Q: The target is a bacterial thioesterase domain-containing protein: MLQLFEKHQIIYFFMLKSSLSINVAWGHCDPANIVFYPNYFIWFDQSSHLLFDKAGANMSSLMKEFGVVGLPIVDAHSEFLAPSSYGDMIEVTSWVSEWRDKTLITSHEIHNKGRLAVKGTEVRIWAKPHPEDPNRLQGQSIPDSLRSRFEG

The starting minibinder, of 66 residues, is: DNEYYVLGVTTDPNGDVQLVILFSRNKETGKRSIRMQVFDDDFLDDEMLEEAKEFLAIYEAIKAKQ

This is the structural model for those sequences.
């Protein structure tokens, strides 16, 4: 009992992670019955929203709380190590792997039956509307009050 | 040694590149990857812009061969 609580607390303390299970549907696949790759980026984004929800920093509420438009992606990179097919159950795991002044990096792994199938990273920028042009954005320093929600 | 393919490019009204998406395949291992990079200098700090220039140079080299 106590050891399970310590294990659970230790895991939570070290790294906040989201986990998203996807049952690969027919509509996710190309004619070769392999996941059409843009779906991986959709799933990364869904998992990122879940991550921020778990941190108490729901992405849809960031404008109200912090005055930012969200966390626009400025760099996304994915490596495709093994395909996934219709009927597979895959697990998307996401976490913040790095905090910088104006950006953070979300990292993603997709496992298929315990095998690492896809790796991804997205650099997201903390941004407000540009003061001189409302159609543009400007990066801002990430407040400590955001970061602390992922670290305890 | 990578093969590169341009999946997407956008430009601003002045013709400056704003976003590039490249697919790459390692010729020896067959490993595949996709990289997307934004190049807005109002948006990116100096360090991010410098890193983005290296990626942009790959795109420009591909474009120059066509």
């Amino acid at each position: 009992m106590l050891q399970l609580f310590e294990k659970h607390q230790i895991i939570y303390f070290f790294m906040l992670k989201s986990s998203l299970s996807i049952n690969v549907a027919w509509g996710h696949c190309d004619p070769a019955n392999i996941v059409f790759y843009p779906n991986y980026f959709i799933w990364f984004d869904q998992s990122s929203h879940l991550l921020f929800d778990k941190a108490g920093a729901n992405m849809s509420s960031l404008m109200k709380e912090f005055g930012v438009v969200g966390l626009p992606i400025v760099d996304a990179h994915s490596e495709f190590l093994a395909p996934s097919s219709y009927g597979d159950m895959i697990e998307v795991t996401s976490w913040v792997s790095e905090w910088r002044d104006k950006t953070l990096i979300t990292s993603h792994e997709i496992h298929n039956k315990g095998r690492l199938a896809v790796k991804g990273t997205e650099v997201r920028i903390w941004a407000k509307p540009h003061p001189e042009d409302p159609n543009r954005l400007q990066g801002q320093s990430i407040p400590d009050s955001l970061r602390s929600r992922f670290e305890g | 040694d990578n093969e590169y393919y341009v999946l997407g490019v956008t430009t601003d009204p002045n013709g400056d590149v704003q976003l590039v998406i490249l697919f790459s395949r390692n010729k020896e291992t067959g490993k595949r990857s996709i990289r997307m990079q934004v190049f807005d200098d109002d948006f990116l700090d100096d360090e991010m812009l410098e890193e983005a220039k290296e990626f942009l140079a790959i795109y420009e080299a591909i474009k120059a061969k066509q």

Where do they meet?

A: The binder's third strand pairs with the target's strand from Val74 to Phe80, near target Tyr37 and Phe41. The following binder loop and helix reach a hydrophobic patch around target Val74, Ile125 and Leu137, bordered by Arg100 and Arg136. All structures and binding changes here are computed predictions, not observations. Each variant is compared with the template, the best design so far.

Q: What happens with serine in place of binder Ile34 and isoleucine in place of Met36?

A: Ile34 rests against target Tyr37, Phe41 and Phe80, and Met36 against Ala76. Predicted affinity is far lower, and no reliable bound arrangement emerges. Small, polar serine probably leaves the aromatic cluster uncovered, though either change could contribute.

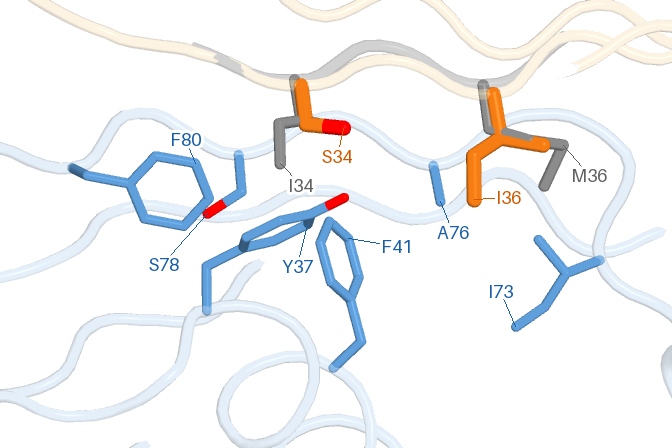
Serine at 34 and isoleucine at 36 near target Tyr37, Phe41, Ala76 and Phe80, with old side chains gray, new ones orange and target residues blue. In every panel, a dashed line is a polar contact in that particular model; the text counts only contacts that most of the models share.

Q: What about tyrosine in place of Arg32, phenylalanine in place of Ile34, glutamine in place of Arg35 and arginine in place of Phe43?

A: Arg32's backbone bonds to target Phe80, Ile34 meets the aromatic cluster, Arg35 forms a salt bridge with target Asp75, and Phe43 covers the hydrophobic patch. The modelled interface deteriorates sharply. Phe34 still meets the cluster, but Gln35 offers Asp75 only a hydrogen bond, and Arg43 loses target Pro72 and Ala127. Placing a charge on that greasy patch is one likely cost.

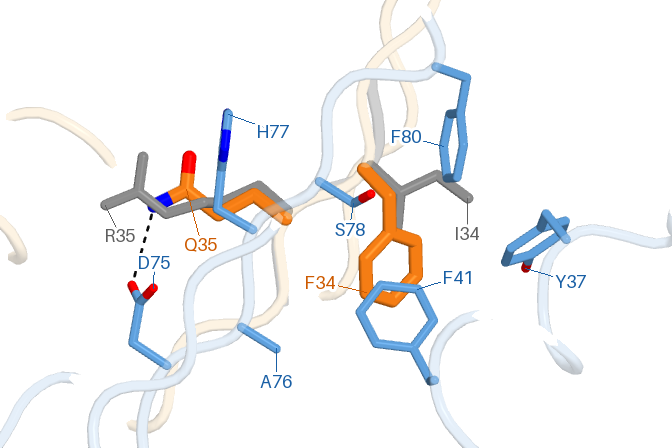
Phenylalanine at 34 and glutamine at 35 beside target Tyr37, Phe41, Asp75, His77 and Phe80.

Q: And tyrosine in place of Met36, with threonine in place of Asp42?

A: Met36 lies on target Ala76, while Asp42 touches target His130 and pairs with Arg136. The combination is predicted to be harmful. Tyr36 additionally reaches target Phe41 and Ile73, but neutral Thr42 gives up His130 and the salt bridge, which may outweigh that gain.

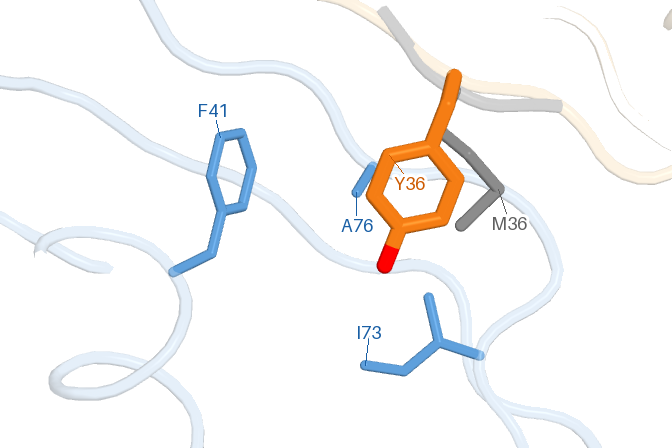
Tyrosine at 36 with target Phe41, Ile73 and Ala76.

Q: Suppose isoleucines go in place of Lys31 and Met36, arginine in place of Gln37 and leucine in place of Phe43?

A: On the target, Lys31 contacts Glu79 and Leu81, Met36 contacts Ala76, Gln37 contacts Asp75 and the Val74 backbone, and Phe43 covers the patch. The modelled interface improves, and this variant becomes the template. Ile31 keeps Leu81, Ile36 keeps the backbone bond to Ala76, and Leu43 holds Val74, Ile125 and Leu137. Arg37 gains a salt bridge to Asp75. That bridge and isoleucine's preference for strands may both help. Ile36 is evidently tolerable, which points to serine as the earlier problem.

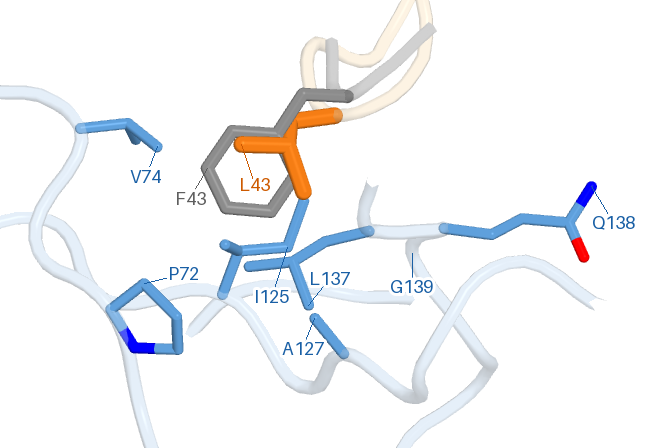
Leucine at 43 among target Pro72, Val74, Ile125, Ala127 and Leu137.

Q: How does aspartate in place of Ile36 fare, with glutamate in place of Arg37?

A: Ile36 bonds to the target's Ala76 backbone, and Arg37 pairs with Asp75. Predicted affinity is much lower, with no dependable placement of the binder. Acids near Asp75 probably repel it, and aspartate also suits strands poorly.

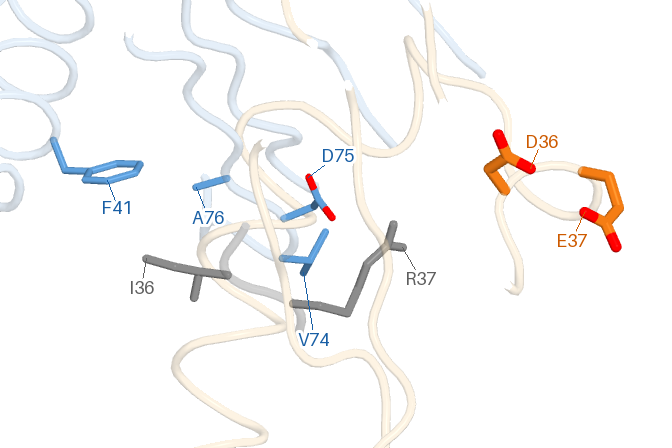
Aspartate at 36 and glutamate at 37 near target Asp75 and Ala76, overlaid on the template's pose.

Q: What of proline in place of Arg32 and valine in place of Ile34?

A: Arg32 contributes only a backbone bond to target Phe80, and Ile34 sits in the aromatic cluster. These changes are predicted to be helpful, and both enter the template. Pro32 keeps the bond, presumably through its carbonyl, and also presses against Phe80. Val34 reaches the same rings as isoleucine. Added packing or a more comfortable fit could explain the gain.

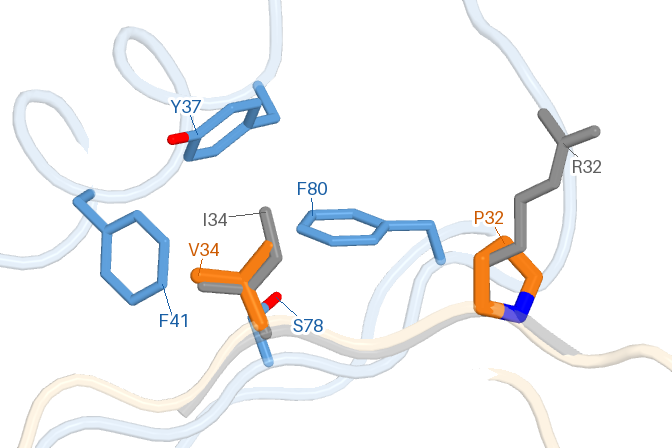
Proline at 32 and valine at 34 beside target Tyr37, Phe41 and Phe80.

Q: Does phenylalanine in place of Leu44, with aspartate in place of Glu47, make a difference?

A: Leu44 touches target Val74, and Glu47 just grazes target Arg100. The pair is predicted to be harmless but no real gain, so the template stays. Phe44 still touches Val74, and Asp47 loses only a marginal contact.

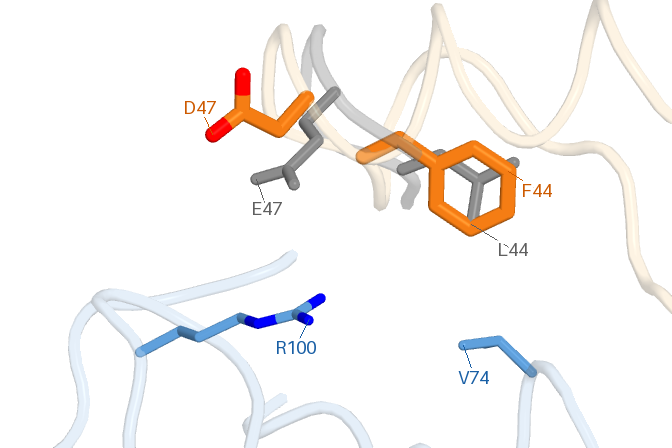
Phenylalanine at 44 and aspartate at 47 with target Val74 and Arg100.

Q: What about methionine in place of Ser33, isoleucine in place of Val34, histidine in place of Leu43 and arginine in place of Glu47?

A: Ser33 touches target His77 and Glu79, Val34 the aromatic cluster, Leu43 the patch, and Glu47 the edge of Arg100. The modelled interface deteriorates badly. Ile34 keeps the rings, but Met33 loses His77, and His43 loses target Val74 and Gln138. Arg47 pairs with target Glu98 while approaching the like-charged Arg100. Poorer hydrophobic cover and repulsion are plausible causes.

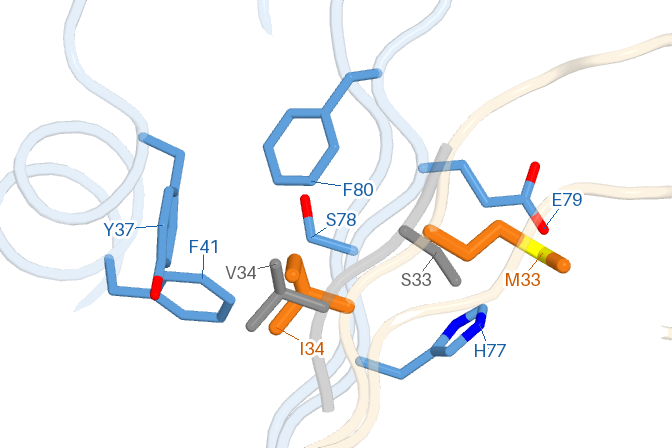
Methionine at 33 and isoleucine at 34 near target Tyr37, Phe41, His77, Glu79 and Phe80.

Q: And lysine in place of Thr11, with serine in place of Leu44?

A: Thr11 has no lasting target contact, and Leu44 leans on target Val74. Predicted affinity is higher, so both changes are carried forward. Lys11 also stays clear of the target, and Ser44 only brushes target Lys102 and Ile125. However, binder Asp42 gains hydrogen bonds to target His130 and Gly139, and binder Asp45 meets Arg100. The smaller residue may let the loop settle differently, though its effect is not separated from lysine's.

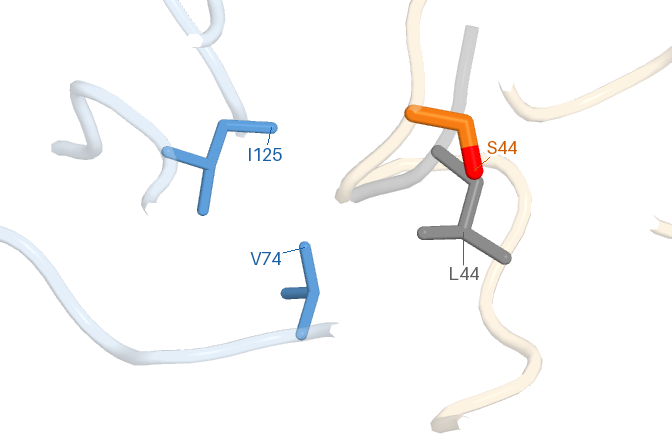
Serine at 44 near target Val74 and Ile125.

Q: What follows from threonine in place of Arg35 and tyrosine in place of Ser44?

A: Arg35 pairs with target Asp75 and hydrogen-bonds to His77, while Ser44 makes only glancing contact. The modelled interface deteriorates. Thr35 keeps the His77 bond but loses Asp75, Tyr44 merely skims target Lys102, and binder Asp45 lets go of target Thr103. Both the missing salt bridge and a disturbed loop may matter.

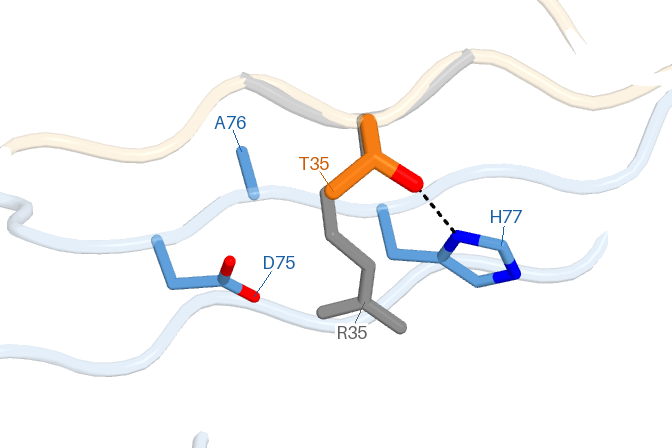
Threonine at 35 beside target Asp75 and His77.

Q: How about alanine in place of Ser24 and asparagine in place of Val38?

A: Ser24 has no regular target contact, while Val38 packs against target Val74 and bonds to its backbone. Predicted affinity is lower. Ala24 stays off the target and Asn38 keeps both interactions, so the contacts do not explain this. Asparagine's polarity and weak strand preference might.

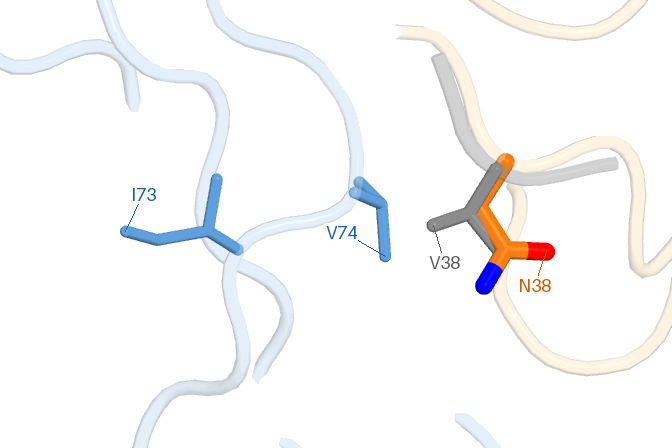
Asparagine at 38 with target Ile73 and Val74.

Q: And valine in place of Ile31, with methionine in place of Val38?

A: Ile31 lies against target Leu81, and Val38 against Val74. Predicted affinity is about unchanged, and the template stands. Both replacements keep those partners, suggesting that these positions accept more than one hydrophobic shape.

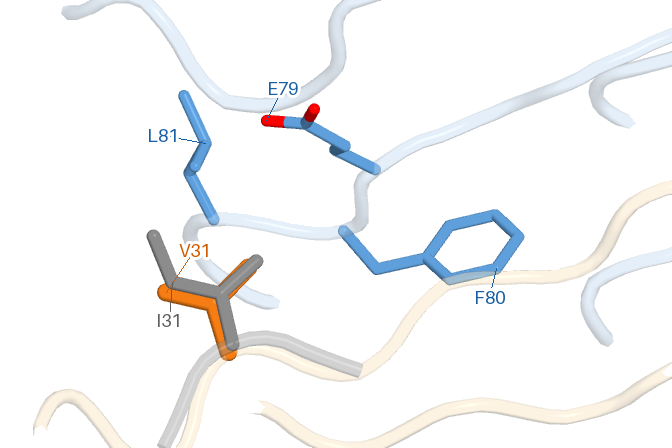
Valine at 31 beside target Glu79, Phe80 and Leu81.

Q: What happens with valine in place of Ile31, isoleucine in place of Val34, proline in place of Ile36 and glutamine in place of Arg37?

A: The old residues meet target Leu81, the aromatic cluster, the Ala76 backbone and Asp75, respectively. The set is predicted to be very harmful, and no trustworthy complex emerges. Pro36 is the main suspect, since the other residues all occur in designs that dock. Proline lacks a backbone NH and can break strand pairing at this central position.

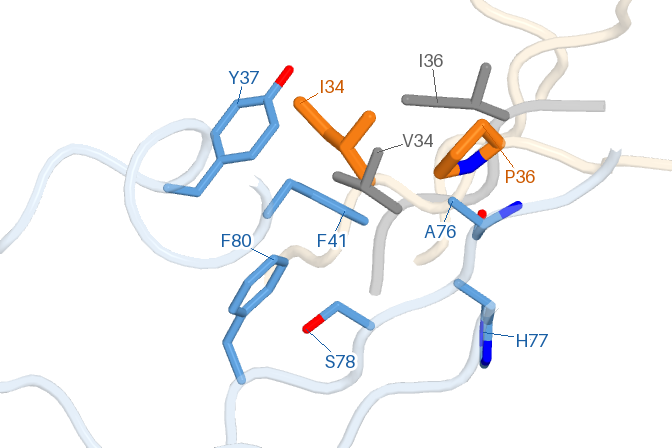
Isoleucine at 34 and proline at 36 near target Phe41, Ala76 and Phe80, overlaid on the template's pose.

Q: What about alanine in place of Val34 and serine in place of Asp40?

A: Val34 meets the aromatic cluster, and Asp40 pairs with target Arg136. The modelled interface deteriorates. Ala34 still reaches the rings, probably filling the space less well. Ser40 loses the salt bridge, and binder Asp42 loses its hydrogen bond to His130, so the cost may be shared.

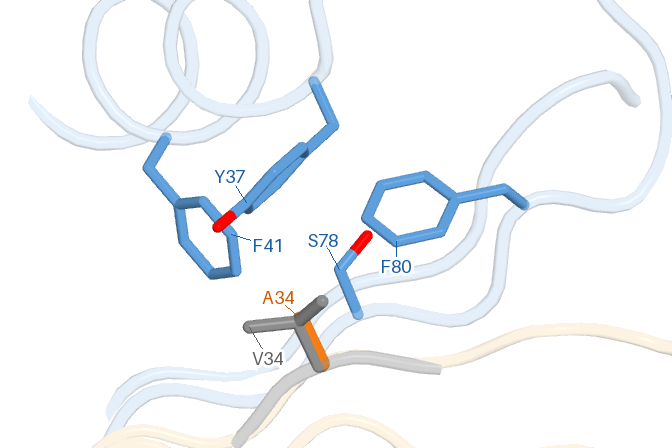
Alanine at 34 among target Tyr37, Phe41 and Phe80.

Q: Suppose glutamines go in place of Arg37 and Met48, asparagine in place of Val38 and proline in place of Glu47?

A: Arg37 pairs with target Asp75, Val38 and Met48 touch Val74, and Glu47 touches Arg100. Predicted affinity is far lower. Asn38 stays on Val74, but Gln37 forfeits the salt bridge, Pro47 loses Arg100, and Gln48 shifts to target Arg100 and Asp101. Binder Leu43 also loses Leu137 and Gln138. The new polar contacts apparently cannot replace charge pairing and hydrophobic cover.

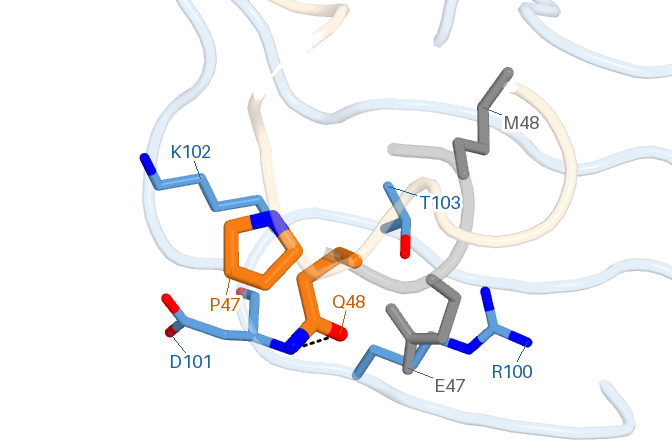
Proline at 47 and glutamine at 48 near target Arg100 and Asp101, with the template overlaid on the variant's pose.

Q: And threonine in place of Asp42, with tyrosine in place of Glu51?

A: Asp42 engages target His130, Arg136 and Gly139, and Glu51 pairs with target Arg100. These changes are predicted to be strongly harmful. Thr42 merely touches Arg136, Tyr51 finds no stable partner, and binder Asp45 loses Arg100 and its bonds to Thr103. Removing acids from this basic rim probably loosens the loop and helix.

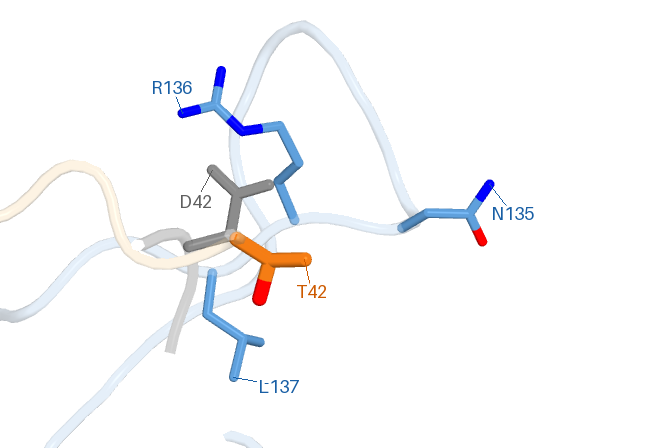
Threonine at 42 near target Asn135, Arg136 and Leu137, with the template overlaid on the variant's pose.

Q: Which design is best overall?

A: It is the template carrying Lys11, Ile31, Pro32, Val34, Ile36, Arg37, Leu43 and Ser44. Its interface is confidently modelled, and its predicted affinity is far higher than the starting design's. Its sequence is: DNEYYVLGVTKDPNGDVQLVILFSRNKETGIPSVRIRVFDDDLSDDEMLEEAKEFLAIYEAIKAKQ

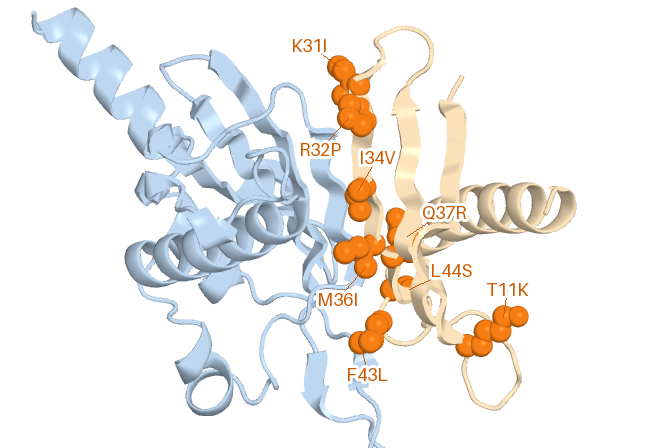
The final complex, with the target pale blue, the binder pale orange and side chains that differ from the start as orange spheres.

Q: What does this target want from a binder?

A: The predictions favor unbroken strand pairing through binder positions 32, 34, 36 and 38. They favor proline at 32, a compact hydrophobic residue such as valine at 34, isoleucine at 36, and nonpolar side chains at 31 and 38. Arginines at 35 and 37 complement target Asp75. Beyond the strand, Leu43 and Met48 cover the hydrophobic patch, with a small serine at 44. Asp40 and Asp42 face target Arg136, while Asp45 and Glu51 face Arg100.

The predictions disfavor proline or acids in the middle of the strand, very small or bulky residues at 34, polar residues at 38, 43 or 48, and loss of the acids facing the target's arginines. Because the changes come in groups, each single-position preference remains an inference.